# Editing a minibinder against a DinB family protein

The target was a DinB family protein from Gemmatimonadota.

Target sequence: MPQRTQKNDPYRAPNPATIERRSLAPQSGEFAEYYGRYVALVEPGDIVATLASQIIETVDFLRGIPAERTTAGYAPGKWSIRDVVLHIADAERIFMYRALRIGRGDSTPLASFDENAYTPLAGANARSMDGLLTELLAVRESTLELLSGLPVEAWDRRGIASEKPVSVRALAWITAGHEVHHRRIVRERYL

Starting binder sequence: NKKIRETLREYREKLQRQRRKKRKDDDDDDDDSSDSDRFKRLLIRLMERALAYLDEILDAIEKQ

A model of the two together, with the target as the first chain:
């Protein structure tokens, strides 16, 4: 009698072959060239483990910033730190929407998004940092469930987003690297 | 491989320290901030799930 497969348990350790598959970095043909800067920031390892661990480090850093420093940009016209935090969450939602559709074999070309159009409408400065960080953690929890539940073969599936090819694997790595990129910008330019 | 194992151990150690620190600081008197309360509950939940996952991956890798 077949049992429920343990490979669908998002926090159960996968078999070694799945860990190996999740540890493969995307190749240059798996993402638009400009995303290479994000992919390059990601530590080697099972990307699900990376996403689970890395976010704790990121929110710890961001929460430690004095609240009075979080509502201004470092120069005129620049996003506030609160805008950056909400953008990280927005981008992760969009990358994981793409990973969902592509991972399900949906070949529909997927739209771009314009973060510069979103930010003035998002109201980030009216929200507390703890509220924004709560949203970011909730988005990550959803990401971990999605990625952990993917069949192993879904990681190689490719689709079109913003008129460029992208794989499910690449979207997971881009999500991790995009977070690191923005964390570094906050540390280096805003503080 | 060896670098992956080292990185995962570092993540586990850091999360274990953060969990201990969080337990000692649980008697905060930020008693009326629903955003702070929601953040703390979700953070603890994610830290526990991440630790459990890292422990199982490390066990699987080290048995090879």
């Amino acid at each position: 009698m077949p049992q429920r497969t343990q490979k669908n348990d998002p926090y159960r350790a996968p078999n070694p072959a799945t860990i190996e598959r999740r540890s493969l970095a995307p190749q240059s043909g798996e993402f638009a060239e400009y995303y290479g800067r994000y992919v390059a920031l990601v530590e080697p390892g099972d990307i699900v483990a990376t996403l689970a661990s890395q976010i704790i480090e990121t929110v710890d850093f961001l929460r430690g910033i004095p609240a009075e420093r979080t509502t201004a940009g470092y120069a005129p016209g620049k996003w506030s730190i609160r805008d950056v935090v909400l953008h990280i969450a927005d981008a992760e939602r969009i990358f994981m929407y793409r990973a969902l559709r592509i991972g399900r074999g949906d070949s529909t070309p997927l739209a771009s998004f314009d973060e510069n159009a979103y930010t003035p409408l998002a109201g980030a400065n009216a929200r507390s940092m703890d509220g924004l960080l709560t949203e970011l953690l909730a988005v990550r929890e959803s990401t971990l469930e999605l990625l952990s539940g993917l069949p192993v073969e879904a990681w190689d599936r490719r689709g079109i987003a913003s008129e460029k090819p992208v794989s499910v694997r690449a979207l997971a790595w881009i999500t991790a690297g995009h977070e690191v990129h923005h964390r570094r910008i906050v540390r280096e330019r805003y503080l | 491989n060896k670098k992956i194992r080292e990185t995962l151990r570092e993540y586990r150690e850091k999360l274990q320290r953060q969990r201990r620190k969080k337990r000692k600081d649980d008697d905060d008197d930020d008693d009326d901030s629903s955003d702070s309360d929601r953040f703390k509950r979700l953070l603890i939940r994610l830290m526990e799930r991440a630790l459990a996952y890292l422990d199982e991956i490390l066990d699987a890798i080290e048995k090879q």

Every structure and outcome described here was computed, and none was measured.

## 1. F39→Y and K40→F

The binder edits F39→Y and K40→F were predicted to be tolerated, and the starting design remained the running best. Y39 kept the phenylalanine's packing against target V59, R63, D130, L133 and L137, and its backbone hydrogen bond to T134. F40 lay against target R63, removing a close pairing of positive charges without evident benefit.

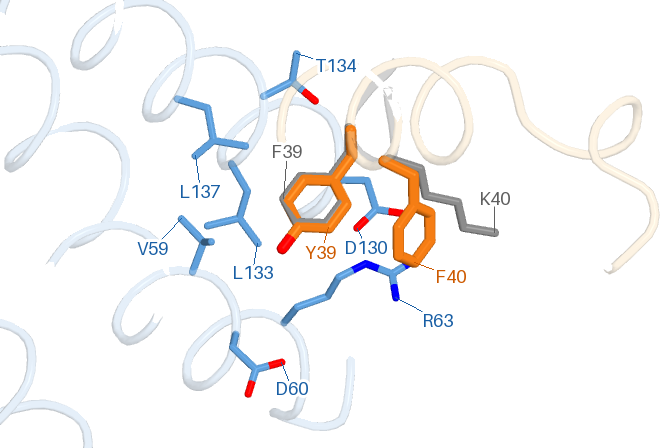
F39→Y and K40→F near target V59, R63 and L137, with old side chains in gray, new ones in orange and target residues in blue. In every panel, a dashed line is a polar contact in that particular model; the discussion ignores those that don't recur across predictions.

## 2. R38→L, L43→I and R45→K

Combining R38→L, L43→I and R45→K gave a poorer predicted binder, which was discarded. L38 made fuller contact with target T134, and I43 still met target I56 and L137. However, K45 lacked the arginine's salt bridge to target E141, and binder F39 lost its backbone hydrogen bond. Either loss may have contributed.

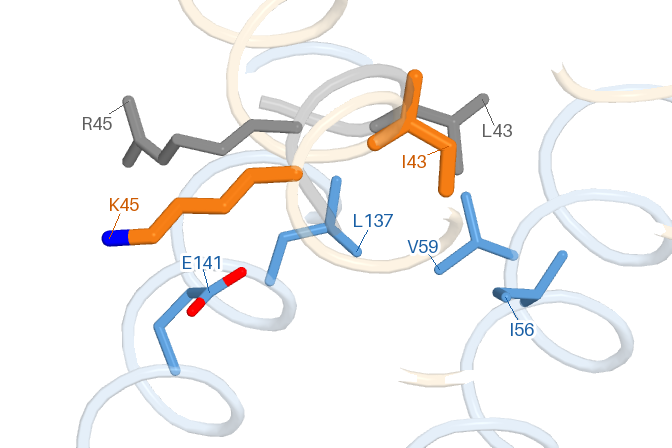
L43→I and R45→K beside target I56, L137 and E141.

## 3. E56→A and Q64→R

E56→A with Q64→R was expected neither to help nor to hurt, and was not kept. The alanine gave up a hydrogen bond to the backbone of target A13, while position 64 had no lasting contact in either form. Contacts along the binder's first helix also shifted, which may have offset the loss.

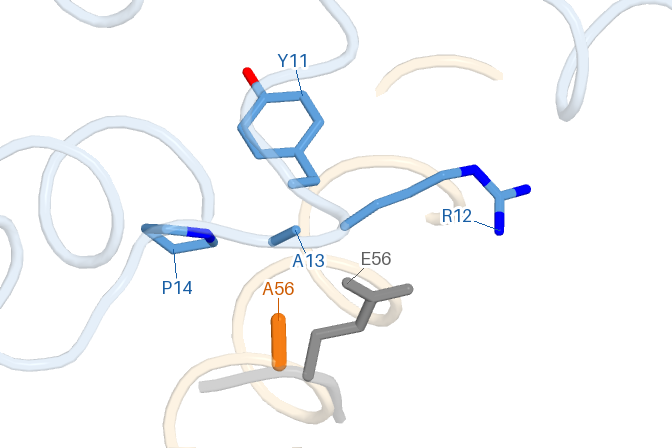
E56→A beside target Y11, R12, A13 and P14.

## 4. S36→R, L43→F and R49→S

The design carrying S36→R, L43→F and R49→S was level with the running best by the score and did not replace it. R36 exchanged a hydrogen bond to target R63 for a meeting of like charges, and S49 gave up salt bridges to target E141 and E145. The larger F43 additionally reached target V59. Either that packing compensated, or these polar contacts mattered little.

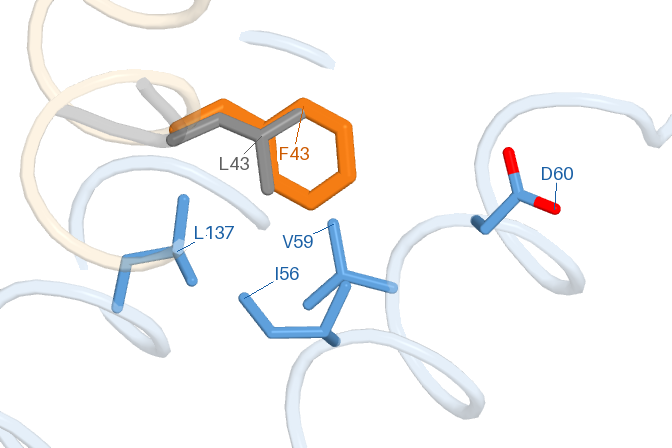
L43→F among target I56, V59, D60 and L137.

## 5. K14→H and L43→F

K14→H and L43→F were predicted to be tolerated but were not carried forward. Position 14 had no stable target contact before or after. F43 retained the leucine's packing against target I56 and L137 and added V59 and D60, suggesting room for an aromatic ring but little reward for it.

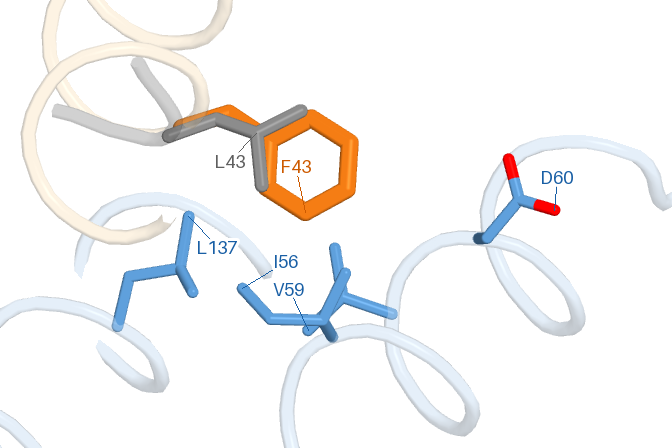
L43→F with target I56, V59, D60 and L137.

## 6. S36→A and R45→F

Predicted binding changed little with S36→A and R45→F, so the running best stood. The edits removed a hydrogen bond to target R63 and a salt bridge to target E141, while binder K22 paired with target D60 and binder I61 reached target I19. The bridge from position 45 thus seemed dispensable here, making its loss an incomplete explanation for design 2.

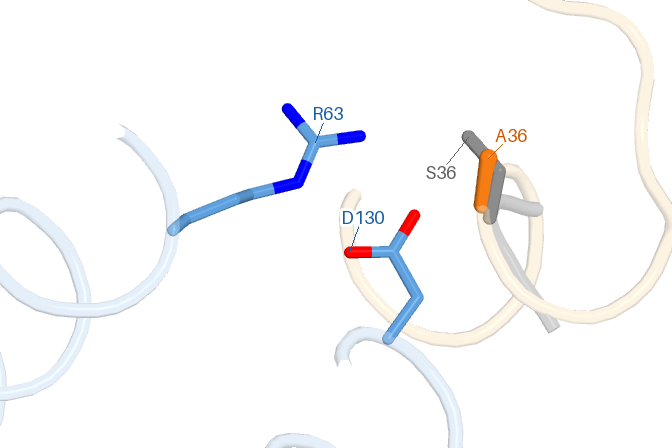
S36→A near target R63 and D130.

## 7. L15→E and Q64→Y

L15→E together with Q64→Y made a comparable predicted binder, and neither edit was retained. The glutamate lost the leucine's nonpolar contact with target I56, whereas the terminal tyrosine found target P16. The changes may have cancelled, or both may have been minor.

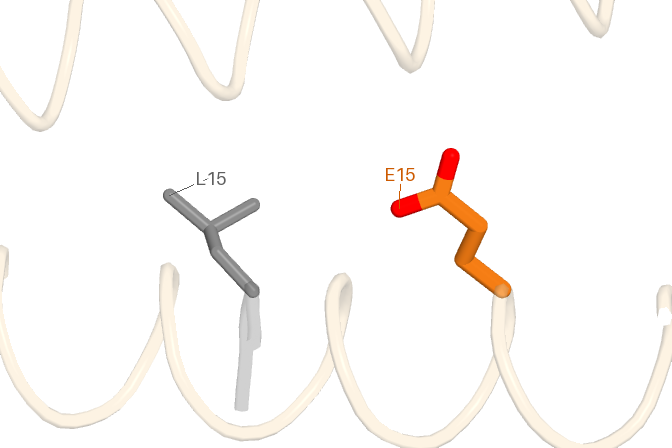
L15→E, with the old binder superimposed on the new pose and no target residue near enough to draw.

## 8. F39→Y, L54→Y and E56→Q

F39→Y, L54→Y and E56→Q were jointly predicted to be advantageous, and all three entered the running best. Where L54 had only grazed target A49 and S53, Y54 rested on both and hydrogen-bonded to S53. Q56 lay against target A13 and P14 without the glutamate's hydrogen bond, and Y39 preserved the existing contacts.

Y54 was the likeliest contributor, since a tyrosine can cover small residues while offering a hydroxyl to a serine, but no design isolated it.

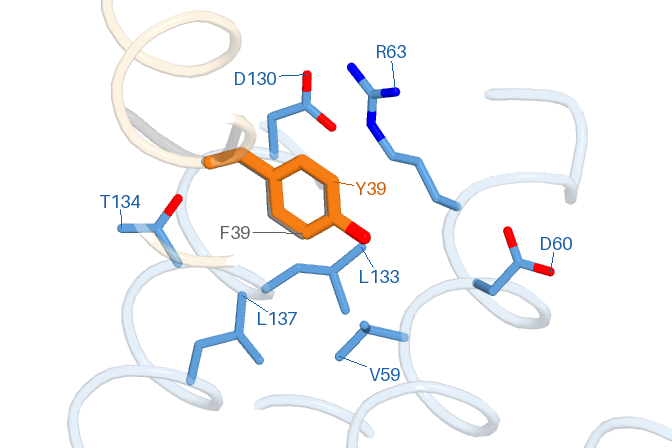
F39→Y among target V59, R63, D130, L133, T134 and L137.

## 9. Y11→E and L42→I

The binder edits Y11→E and L42→I were predicted to be neutral and were set aside. E11 lost the tyrosine's contacts with target S53 and I56 and sat near the similarly charged target D60. I42 kept the packing against target T134, L137 and A138 and added E141, so either aliphatic side chain appeared to fit.

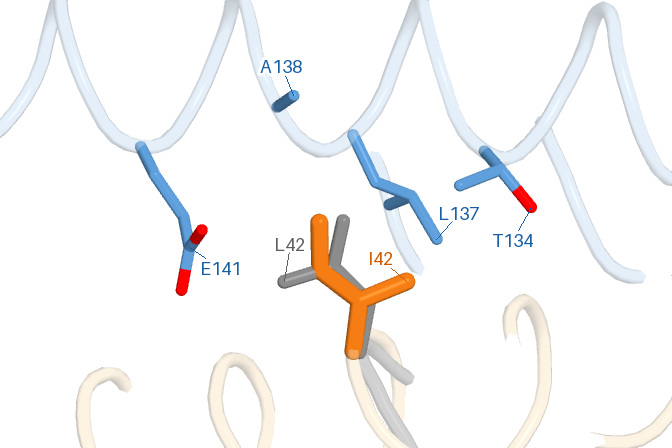
L42→I beside target T134, L137, A138 and E141.

## 10. Y11→L and Y53→I

With Y11→L and Y53→I, the design was superior by the score and became the running best. Binder Y53 had contacted target V48, A49 and A52 and hydrogen-bonded to S148; I53 instead sat against V48, A49 and L144. L11 lost the hydrogen bond to the backbone of target S53 and only brushed I56.

Elsewhere, binder L46 reached target I55, and binder Y54 gained a hydrogen bond to the backbone of target A49. Smaller side chains may have let the second helix settle better on this largely nonpolar patch, although the two edits could not be separated.

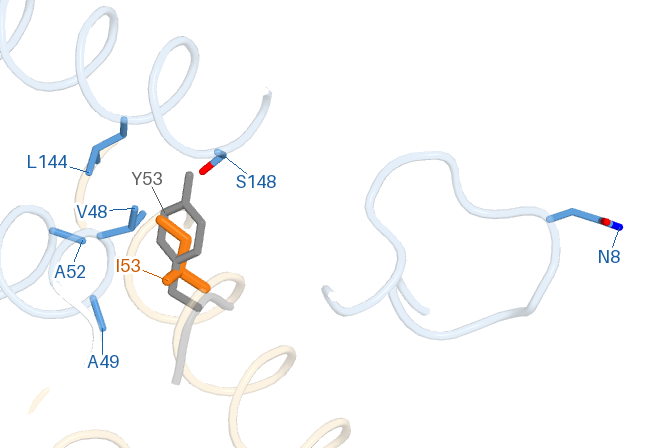
Y53→I among target V48, A49, A52, L144 and S148.

## 11. L46→V and A60→Y

L46→V and A60→Y were expected to make little difference and were not adopted. The shorter valine kept target L137 but no longer reached I55 or E141. Y60 covered target P16 and I19, which the alanine had scarcely met, and hydrogen-bonded to E20, while binder I57 and Q64 lost their contacts with that patch. Gains and losses may have balanced.

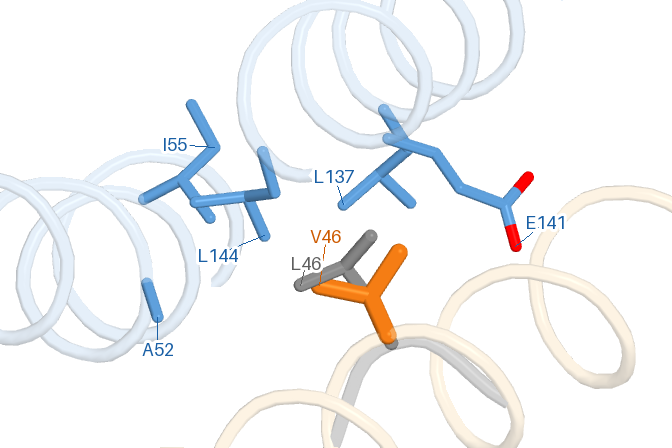
L46→V near target I55, L137 and E141.

## 12. M47→S and Y54→T

The pair M47→S and Y54→T was predicted to be damaging and was rejected. Serine retained little of the methionine's contact with target I56. Threonine lost both of the tyrosine's hydrogen bonds and most of its packing at target A49 and S53. These short polar side chains probably could not span the interface, though their separate costs were unknown.

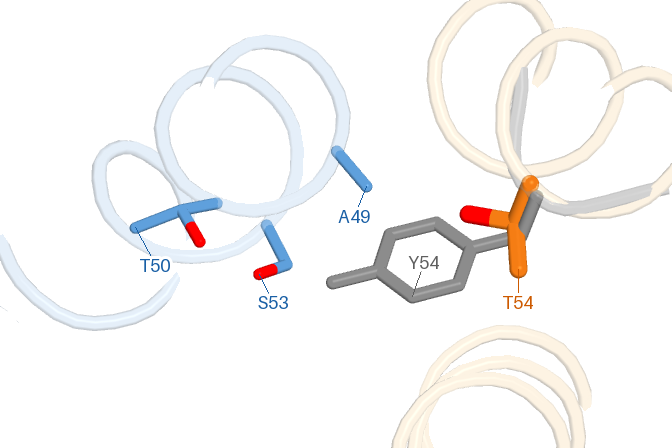
Y54→T beside target A49, T50 and S53.

## 13. D32→G and A50→T

D32→G and A50→T were predicted to be tolerated, leaving the running best unchanged. Loop position 32 made no persistent target contact. T50 kept the alanine's contact with target A52, hydrogen-bonded to its backbone and reached S53 and I56. These additions may have been offset elsewhere, as binder L46 lost target L137 and binder Q56 lost target R12.

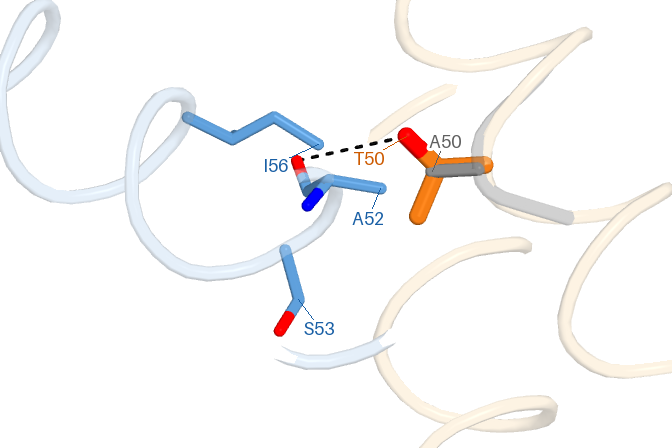
A50→T beside target A52, S53 and I56.

## 14. L11→Y, A52→Q and A60→Y

Together, L11→Y, A52→Q and A60→Y were expected to hurt, and none was kept. Binder Y11 regained its contacts with target S53 and I56, Y60 engaged target P16, I19 and E20, and position 52 still had no stable partner. Binder L46, however, lost target I55 and L137. The added rings may have disturbed the seating of the second helix.

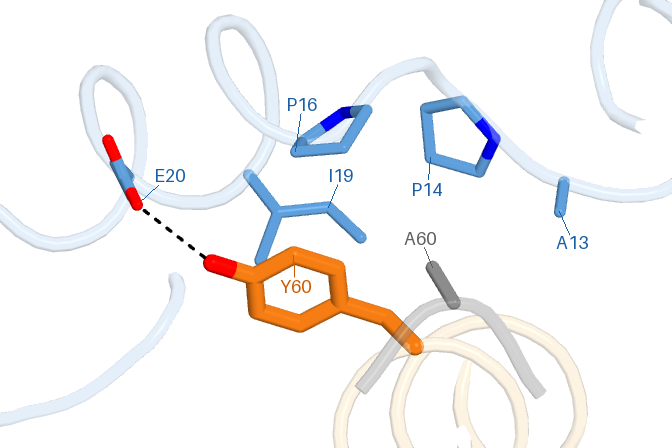
A60→Y near target P16, I19 and E20.

## 15. L11→Y, I57→L and A60→Y

The design with L11→Y, I57→L and A60→Y was inferior by the score and was dropped. Binder Y11 again bonded to the backbone of target S53, and Y60 covered target P16 and I19. L57 kept target D46 but lost I19, and binder L46 again lost target I55. Because A60→Y had been tolerated in design 11, the restored Y11 was a plausible common cause here and in design 14, though it was never tested alone.

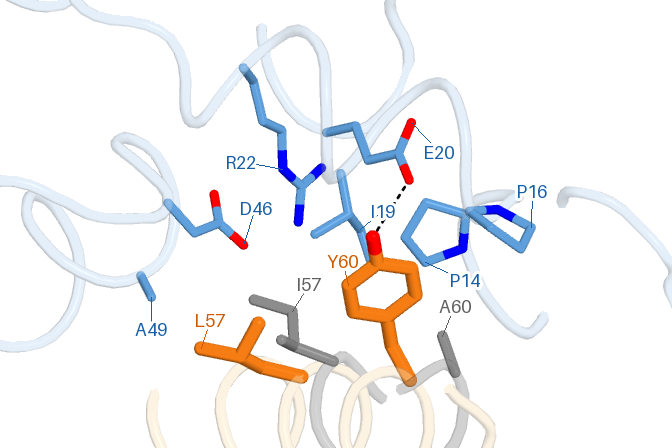
I57→L and A60→Y near target P16, I19 and D46.

## What the target wanted from a binder

Design 10 was the best overall, a far better predicted binder than the start, with a confidently modelled interface. It carried Y11→L, F39→Y, Y53→I, L54→Y and E56→Q.

Final binder sequence: NKKIRETLRELREKLQRQRRKKRKDDDDDDDDSSDSDRYKRLLIRLMERALAIYDQILDAIEKQ

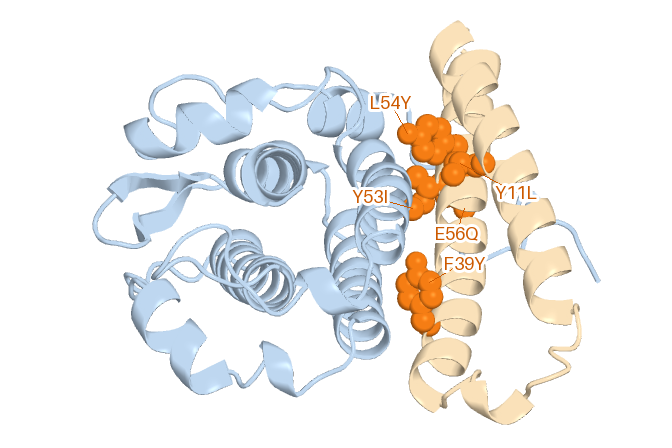
The final complex, with the target in pale blue, the binder in pale orange and side chains that differ from the start as orange spheres.

The predictions favored an interface carried by the binder's second helix. An aromatic residue at 39 and nonpolar residues at 42, 43, 46 and 47 covered the target surface around I55, I56, V59 and L137, and a small residue at 50 faced target A52. The favored combination placed isoleucine at 53 against target V48, A49 and L144, tyrosine at 54 within hydrogen-bonding reach of target A49 and S53, and isoleucine at 57 against target I19. The polar contacts of binder positions 36, 45, 49 and 56 appeared more replaceable.

The predictions disfavored short polar residues at 47 and 54 together, the combination of L38, I43 and K45, and designs with tyrosines at both 11 and 60. Extra peripheral contacts brought no predicted gain when they came at the expense of packing in the middle of the second helix.